Target: Regulatory protein RecX, from Sphingobacteriaceae (possibly one domain of it): MKYTNFNKMLDKKIGKVYTYAEARVKIESYCVYQERSQQEVRDKLYKFNLSTQDVENLIAYLIEENFINELRFARAYVSGKFRIKKWGRRKIMQGLKLKGVPEPLIKKAFSEIIEEEYLDVLKELIDKKRTELGLKRDLKSKNKLYNYALSKGYESNLIFLALSNNELE
Starting design, a nanobody numbered straight along the chain: QVQLQESGGGLVQAGGSLRLSCAASGSTFRIFNMGWYRQAPGKQRELVAVIAGRRTGYADSVKGRFTISRDNAKNTVYLQMDSLRPEDTAVYYCNAILGSDGDDQYWGQGTQVTVSS

Predicted starting complex, target first:
């Protein structure tokens, strides 16, 4: 199909229509740029105005050729959110569920987190927050720090553990 | 699937001691995160002690009187309770969180501890 100035104007108004071959090249580049979930890829392909059959055929192709891998995506997400954002497992789980990742794969991806490092990061997170807010080591301050760590997605028993080792009440 | 079996509860005089045990079976070779909770009649279940790896933590109400420990060879966690008081009277529950599972918790059936004055 030949493109004219009129056709370019219509593409802006209606959304661009790609051939299967054009869509394949575009979606391969999209996946190479960074790890993608299946749902992210599906959403991108629908913006190309492809039929549902073509979308699912391309997703099958991308999986077969290893352009996408849901466990590989989940592992990258866990590592990034934990190491950069300092998120706990509950918040990471919620984020991956929103990305459409099945819960069994999310649990498998948590192997990216070494438990001793997880506890160290939690303690550092709490200590840093206490310093930032000038908090004392009393019950009221423990409750503020507890709620902060909960909001970051850490498990209540591990927060309890981290706060228990701060004996100066 | 993890199955937890508590034992060691009973009736004891104030100032006495009890040792609770929680044996884990069913699947995991090593359970990293374990704890003891208690629930008195009409009250909410409260966390008493936690062990994670080699780290331990206690509720303020039991510090210095209770000691949590682990025997990995027996896959068992203990709660040594000394200088018991009537306010320690409760059902004590063992809890396990598998380190990689995030949200999955496993509970024992509970063991009654009654401390008479």
All structures and outcomes here are computed, not measured: a model predicts each interface, and its score for that prediction stands in for a change in binding.

What happens if Phe32, in CDR1 of the binder, becomes tyrosine (Phe32Tyr), which keeps the ring and adds a hydroxyl?

Result: The mutant is inferior by the score, and the starting design remains the working design. Phe32 packs against the target's Glu115 and Leu119. With tyrosine, the model no longer settles on a trustworthy placement, so there are no new contacts to read. One possible reason is that the added polar group suits the surface beside Leu119 less well than a plain ring does.

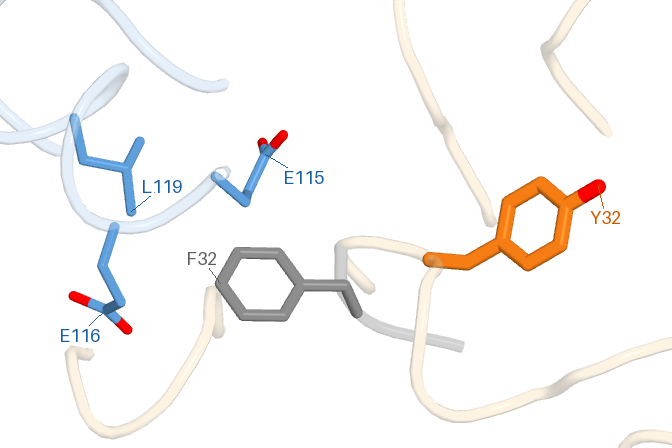
Phe32Tyr laid onto the earlier design's pose, with the old side chain in gray, the new one in orange and target residues Glu115, Glu116 and Leu119 in blue. The close-ups each come from a single predicted structure, whose polar contacts are dashed; some don't hold up in repeat predictions, and the text doesn't count them.

What does the double mutant Arg54Gly/Gly99Gln do, removing a long charged side chain from CDR2 and adding a polar one in CDR3?

Result: It scores above the working design, and both substitutions are carried forward. Arg54 has only a marginal contact with the target's Glu116, and Gly54 has no steady one. At position 99 the backbone hydrogen bond to Arg89 survives, while the new glutamine side chain also packs on Glu115. Elsewhere, the binder's Asp101 gains a salt bridge with Lys107. The added contacts around CDR3 probably help, but the pair is not separated, so neither substitution can claim the gain.

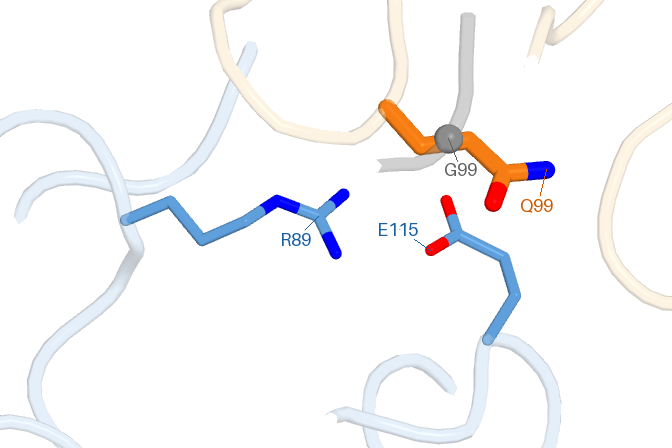
Gly99Gln, shown with target residues Arg89 and Glu115.

Can two polar side chains each be lengthened by one carbon, Asn33Gln in CDR1 and Asp104Glu in CDR3?

Result: No; this mutant is far inferior by the score, and the working design stands. Before the change, Asn33 hydrogen-bonds to and packs on the target's Glu115, and Asp104 forms a salt bridge with Lys107. Afterwards the predicted pose is too uncertain to interpret. Since the chemical groups are unchanged, the extra length may be what disturbs the fit, though the trial cannot say at which position.

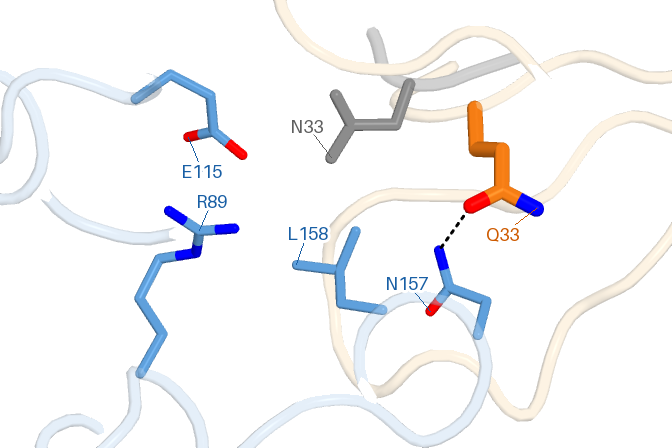
Asn33Gln, shown with target residues Arg89, Glu115, Asn157 and Leu158.

How does the interface take Gly57Phe/Gly102Ala, which gives side chains to a glycine in CDR2 and another in CDR3?

Result: The mutant falls far below the working design, which is kept. Gly57 lies lightly against the target's Phe160, Leu161, Ser164 and Asn165, and Gly102 sits near Arg90 and Glu155. The model finds no reliable arrangement for the pair. Phenylalanine is very large for a place that held no side chain, so crowding is a reasonable suspicion, but the alanine is not cleared of blame.

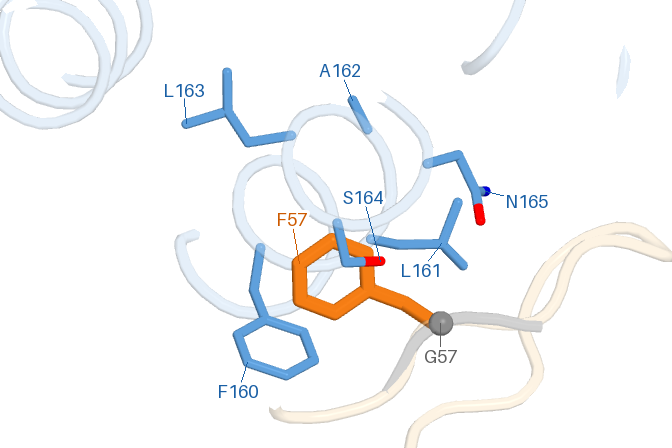
Gly57Phe laid onto the earlier design's pose, with target residues Phe160, Leu161, Ala162, Leu163, Ser164 and Asn165.

Do two aromatic residues help, with Ala52Trp in CDR2 and Asp101Phe in CDR3?

Result: They do not; the mutant is far inferior by the score and is dropped. Ala52 makes slight contact with the target's Leu119, Leu158 and Leu161. Asp101 packs on and pairs with Lys107, although it also lies near the like-charged Glu103. Phenylalanine cannot keep that salt bridge, and tryptophan is far bulkier than alanine. Either could contribute to the loss, and without a dependable pose the two cannot be told apart.

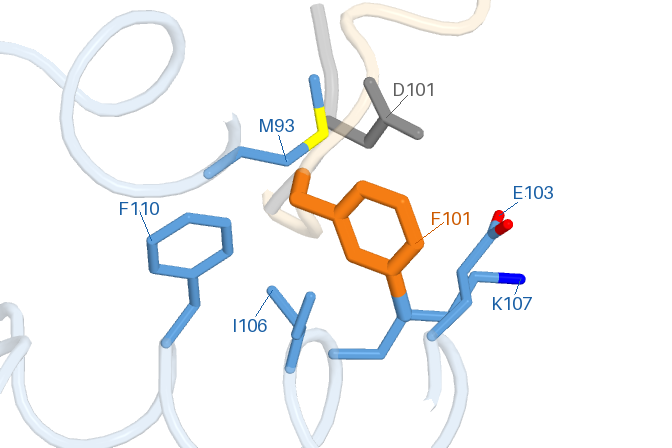
Asp101Phe, shown with target residues Met93, Glu103, Ile106, Lys107 and Phe110.

What follows from Gly53His/Gly102Lys, which places a ring in CDR2 and a positive charge in CDR3?

Result: The score drops far below that of the working design, which carries on unchanged. Gly53 lies close to the target's Glu115, Glu116 and Leu119, while Gly102 is near Arg90 and Glu155. The predicted complex loses its definition. Lysine beside Arg90 invites repulsion between like charges, though Glu155 could offset it, and the histidine may matter just as much.

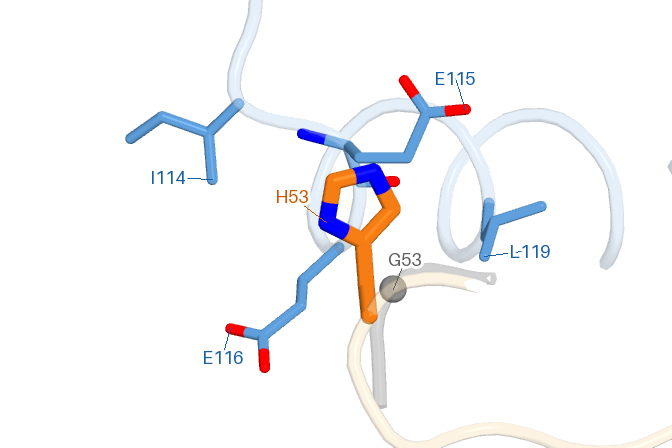
Gly53His laid onto the earlier design's pose, with target residues Ile114, Glu115, Glu116 and Leu119.

Is Gly57 in CDR2 able to accept a smaller side chain, tested on its own as Gly57Thr?

Result: This mutant is also far inferior by the score, so Gly57 stays. The glycine's light contacts with the target's Phe160, Leu161, Ser164 and Asn165 give way to a pose the model cannot fix with confidence. Because this is a single substitution, the loss belongs to position 57. Both threonine and the earlier phenylalanine are bulkier than glycine, which suggests there is little spare room here.

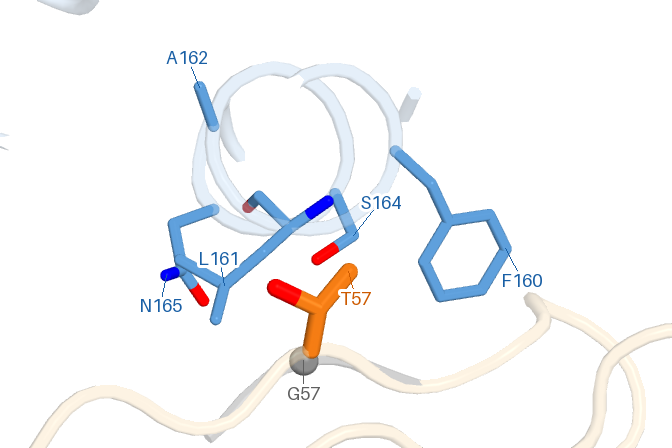
Gly57Thr laid onto the earlier design's pose, with target residues Phe160, Leu161, Ala162, Ser164 and Asn165.

What does a longer, polar side chain do at the end of CDR2, in Ala59Gln?

Result: Almost nothing: the mutant scores level with the working design and is not adopted. Alanine and glutamine both make only a glancing contact with the target's Phe160. The extra length brings no new partner, which fits the flat outcome.

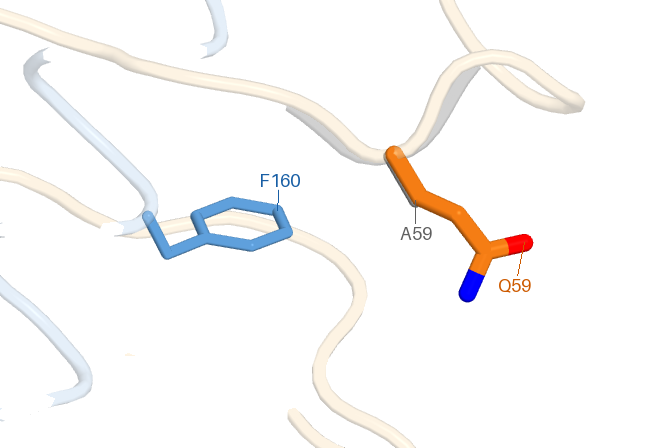
Ala59Gln, shown with target residue Phe160.

How does Gly102Pro, a single substitution in CDR3, compare with the glycine it replaces?

Result: It is far superior by the score, and Pro102 joins the working design. Gly102 only skims the target's Arg90 and Glu155. Pro102 packs on Arg89, Arg90, Met93 and Glu155, and its backbone hydrogen-bonds to Arg90. The binder's Val50 also gains packing on Asn157. A compact nonpolar ring, stiffer than glycine, probably holds this part of the loop against the target more firmly.

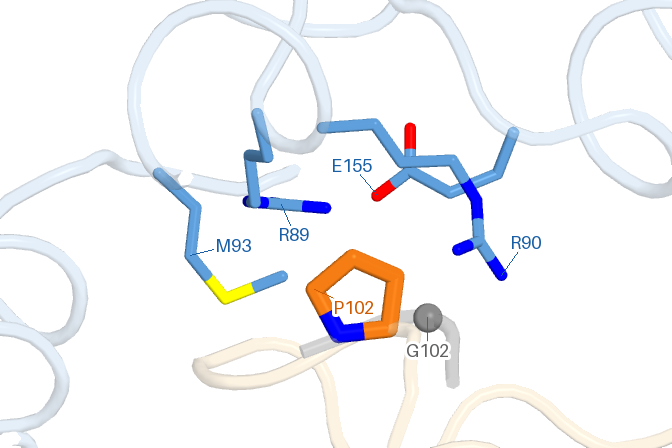
Gly102Pro, shown with target residues Arg89, Arg90, Met93 and Glu155.

What do three modest changes achieve together: Ile31Leu in CDR1, with Ile97Val and Asp101Asn in CDR3?

Result: The triple mutant is superior by the score, and all three substitutions are carried forward. Residue 31 has no steady target contact before or after, and residue 97 merely grazes Asn157 in both forms. The visible change is at 101: aspartate's salt bridge with Lys107 is gone, packing on Lys107 remains, and asparagine now hydrogen-bonds to Glu103. Removing a negative charge from beside Glu103 may help, but the three substitutions are never scored separately.

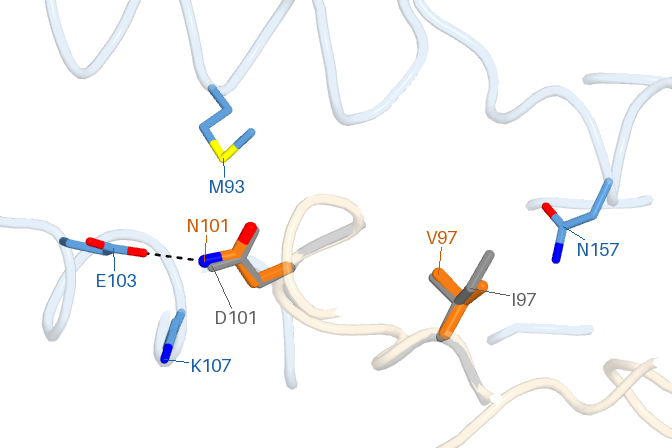
Asp101Asn and Ile97Val, shown with target residues Met93, Glu103, Lys107 and Asn157.

Can Asn33Ile/Asp104Thr trade polar character in CDR1 and charge in CDR3 for more neutral side chains?

Result: The mutant scores below the working design and goes no further. Ile33 packs on the target's Leu158 but gives up asparagine's hydrogen bond to Glu115. Thr104 has no steady contact where Asp104 had a salt bridge with Lys107. Asp103 gains packing on Met93, while Val50 loses its packing on Asn157. Losing two polar links likely outweighs the new nonpolar contacts, with the shares unresolved.

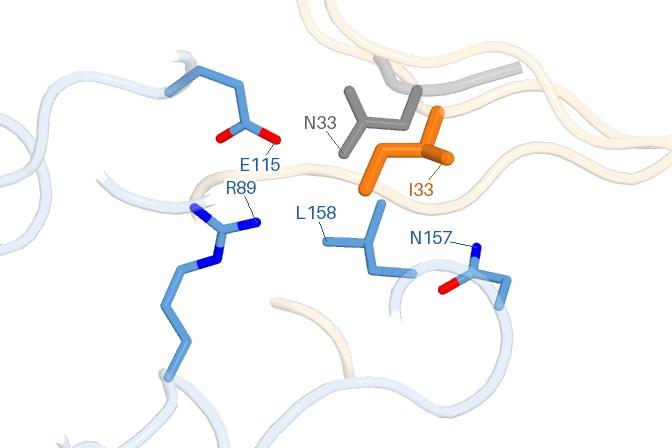
Asn33Ile, shown with target residues Arg89, Glu115, Asn157 and Leu158.

What if position 33 takes a large side chain that can still hydrogen-bond, in Asn33Tyr alone?

Result: It is inferior by the score, and Asn33 is retained. Locally, tyrosine looks richer: it hydrogen-bonds to the target's Arg89 and Glu115 and packs on Glu115 and Leu158. Elsewhere, Val50 loses packing on Leu161, and Arg55 loses the hydrogen bond from its side chain to the backbone of Glu116. The bigger residue may gain its contacts at its neighbours' expense.

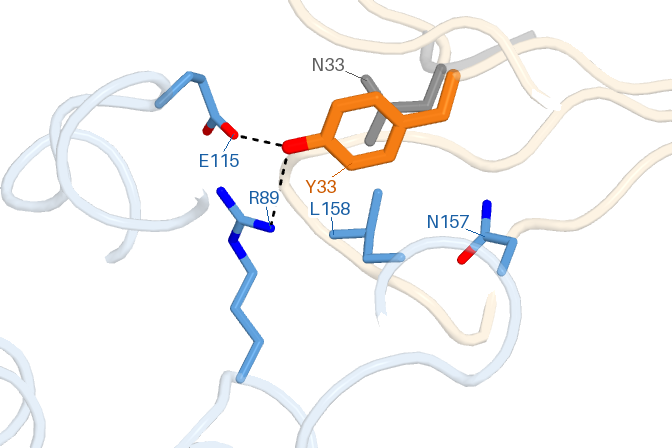
Asn33Tyr, shown with target residues Arg89, Glu115, Asn157 and Leu158.

Does more nonpolar surface help in Ala52Leu/Gln99Val, one substitution in CDR2 and one in CDR3?

Result: No, the mutant is far inferior by the score and is set aside. Leu52 packs properly on the target's Leu119, Leu158 and Leu161, which alanine only brushes. Val99 keeps both the backbone hydrogen bond to Arg89 and the packing on Glu115. The losses lie elsewhere: Asn33 no longer bonds to Glu115, Arg55 loses its link to the backbone of Glu116, and Ser100 leaves Lys107. Added bulk may shift the binder, but the pair hides which residue is responsible.

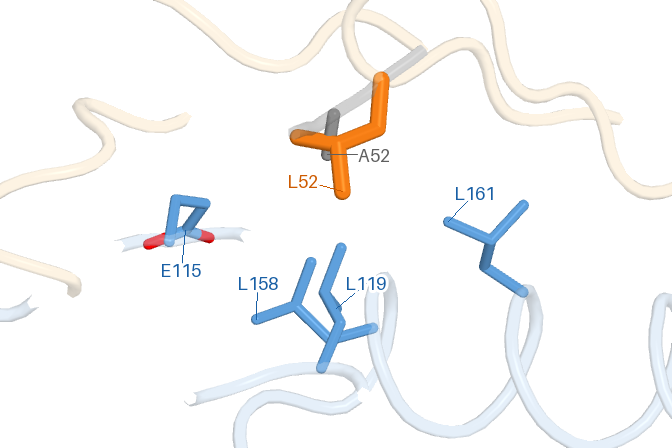
Ala52Leu, shown with target residues Glu115, Leu119, Leu158 and Leu161.

What is the effect of Thr56Ser/Asn101Leu, a slight trim in CDR2 and a polar-to-nonpolar swap in CDR3?

Result: The score barely moves, and the working design is unchanged. Residue 56 bonds to the target's Asn165 through its backbone, and serine preserves that. Leu101 packs on Glu103 but loses asparagine's hydrogen bond there and its packing on Lys107, while Pro102 loses contact with Met93. The contacts alone would suggest a penalty, and they do not explain why none appears.

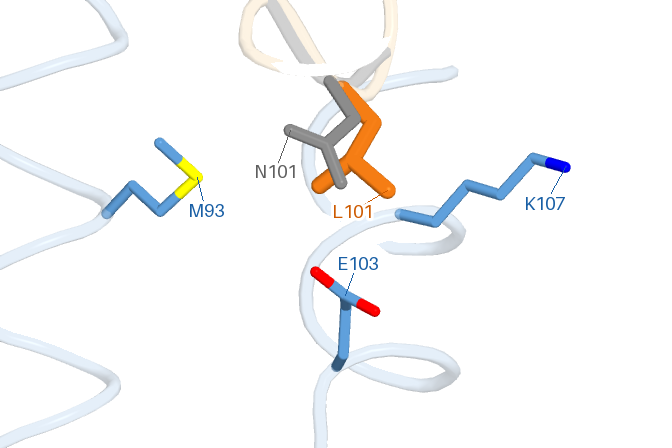
Asn101Leu, shown with target residues Met93, Glu103 and Lys107.

How do three near-relatives fare together: Asn33His in CDR1, with Val50Ile and Arg55Lys in CDR2?

Result: The mutant is inferior by the score, so none of the three is kept. His33 still hydrogen-bonds to the target's Glu115 and adds packing there and on Leu158. Ile50 keeps valine's contacts with Asn157, Phe160 and Leu161. Lys55 retains the salt bridge with Asp120 but loses the one with Glu116, the bond to that residue's backbone and the packing on Leu119. Ser100 also loses Lys107. Arginine's greater reach is a plausible factor, though not an isolated one.

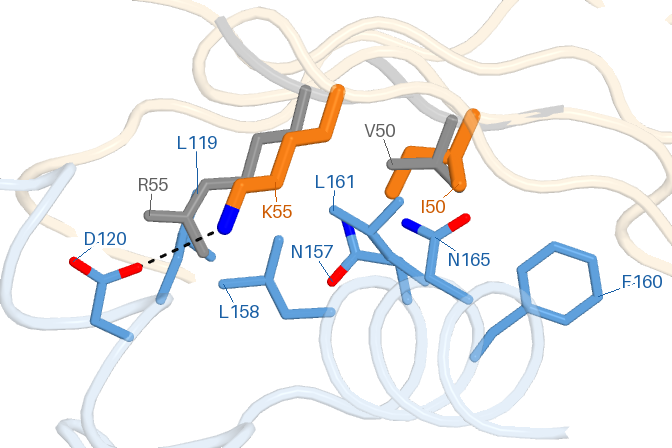
Arg55Lys and Val50Ile, shown with target residues Leu119, Asp120, Asn157, Leu158, Phe160, Leu161 and Asn165.

Is there an advantage in a polar residue at the start of CDR3, in Val97Asn?

Result: There is none to speak of; the mutant matches the working design, and Val97 stays. Asparagine hydrogen-bonds to the target's Asn157, which valine scarcely meets, and Ser100 gains packing on Ser111. Against that, Val50 stops packing on Asn157. Gain and loss may roughly cancel.

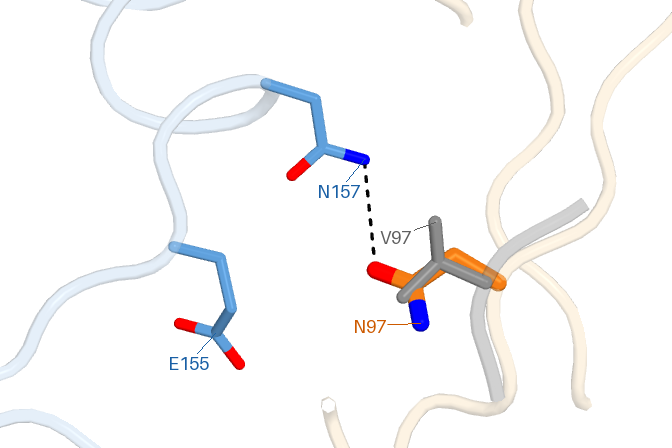
Val97Asn, shown with target residues Glu155 and Asn157.

What changes with Tyr58Lys/Val97Ile, which swaps an aromatic ring for a charge in CDR2 and slightly enlarges a CDR3 side chain?

Result: Very little, as the mutant scores about the same and is not adopted. Residue 58 hydrogen-bonds to the target's Ser164 through its backbone, and that bond persists with lysine. Residue 97 still just grazes Asn157. With the recorded contacts intact, an even score is unsurprising.

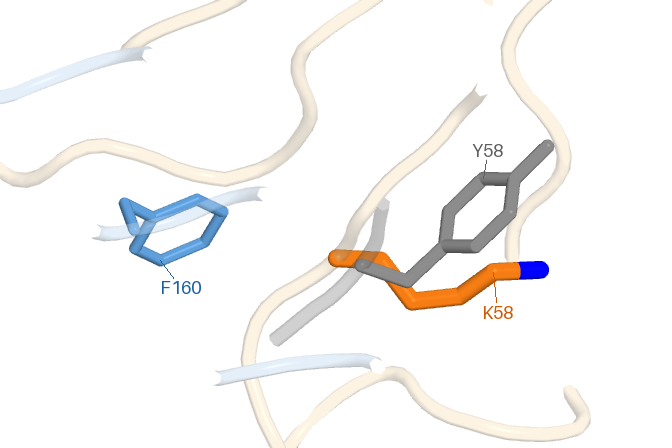
Tyr58Lys, shown with target residue Phe160.

What do Asn33Phe in CDR1 and Ser100Thr in CDR3 do as a pair?

Result: This mutant scores below the working design, which is retained. Phe33 packs on the target's Glu115 and Leu158 but cannot make asparagine's hydrogen bond to Glu115. Thr100 moves its packing from Lys107 to Phe110 and Ser111, and Val50 loses Leu161. Swapping a polar side chain for a nonpolar one beside a charged glutamate is a likely cost, but the threonine's part is unknown.

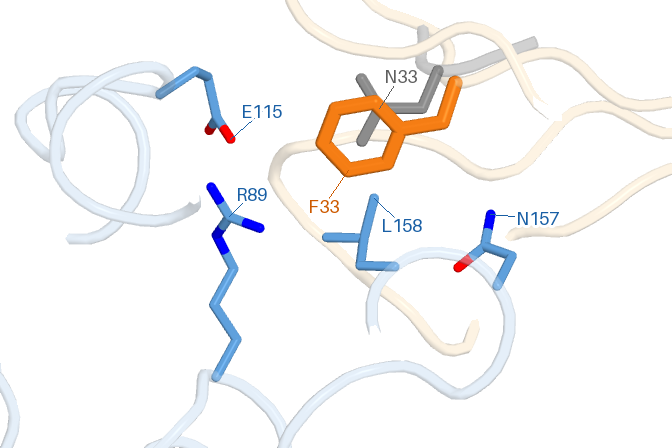
Asn33Phe, shown with target residues Arg89, Glu115, Asn157 and Leu158.

The best design overall is therefore the one completed by Ile31Leu/Ile97Val/Asp101Asn, which also carries Arg54Gly, Gly99Gln and Gly102Pro. It is far superior to the starting design by the score, and its interface is predicted with confidence. Final design: QVQLQESGGGLVQAGGSLRLSCAASGSTFRLFNMGWYRQAPGKQRELVAVIAGGRTGYADSVKGRFTISRDNAKNTVYLQMDSLRPEDTAVYYCNAVLQSNPDDQYWGQGTQVTVSS

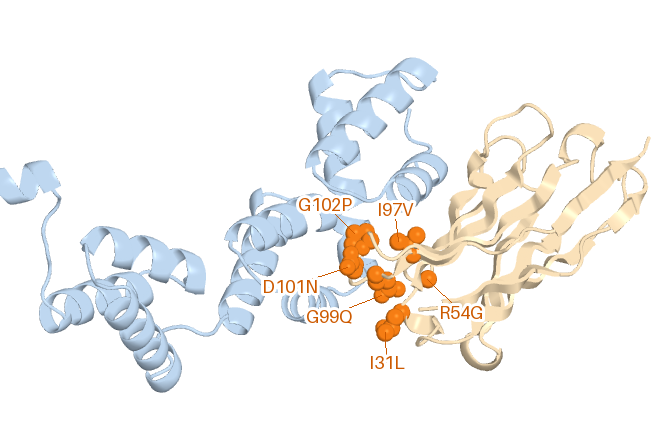
The whole final complex, with the target in pale blue, the binder in pale orange and the side chains that differ from the start as orange spheres.

What, then, does this target want from a binder? The predictions most clearly favor proline at 102, where a compact nonpolar side chain meets Arg89, Arg90, Met93 and Glu155. That substitution earns its large gain alone; alanine and lysine there appear only in losing pairs.

At 33, they favor a small polar residue facing Glu115. Glutamine, isoleucine, tyrosine, histidine and phenylalanine all lose, though only tyrosine is tested alone. Since tyrosine and histidine keep the hydrogen bond, that bond is not enough by itself, and size probably matters too.

In CDR2, position 57 should stay glycine. Bulk at 52 and 53 is best avoided as well, with less certainty because those changes came in pairs. Arginine at 55 suits the acidic patch of Glu116 and Asp120, and the one mutant with lysine there scores lower. Phenylalanine is preferred to tyrosine at 32.

In CDR3, an acidic residue at 104 can pair with Lys107, and both mutants altered there lose, always alongside a change at 33. Glutamine at 99 and asparagine at 101 belong to improved designs, but their own shares are unproven, and leucine at 101 does no evident harm in its pair. Positions 56, 58, 59 and 97 tolerate the changes tried; at 56 and 58 the backbone makes the recorded contact. Leu47, Asp60 and Lys63 also touch the target, through nonpolar packing, a salt bridge with Lys142 and a hydrogen bond to the backbone of Ser164 respectively, but they are never varied, so their importance remains open.

The broad lesson the predictions favor is to fill the gap at 102, match charges where the target offers them, and avoid bulk where the binder already sits close.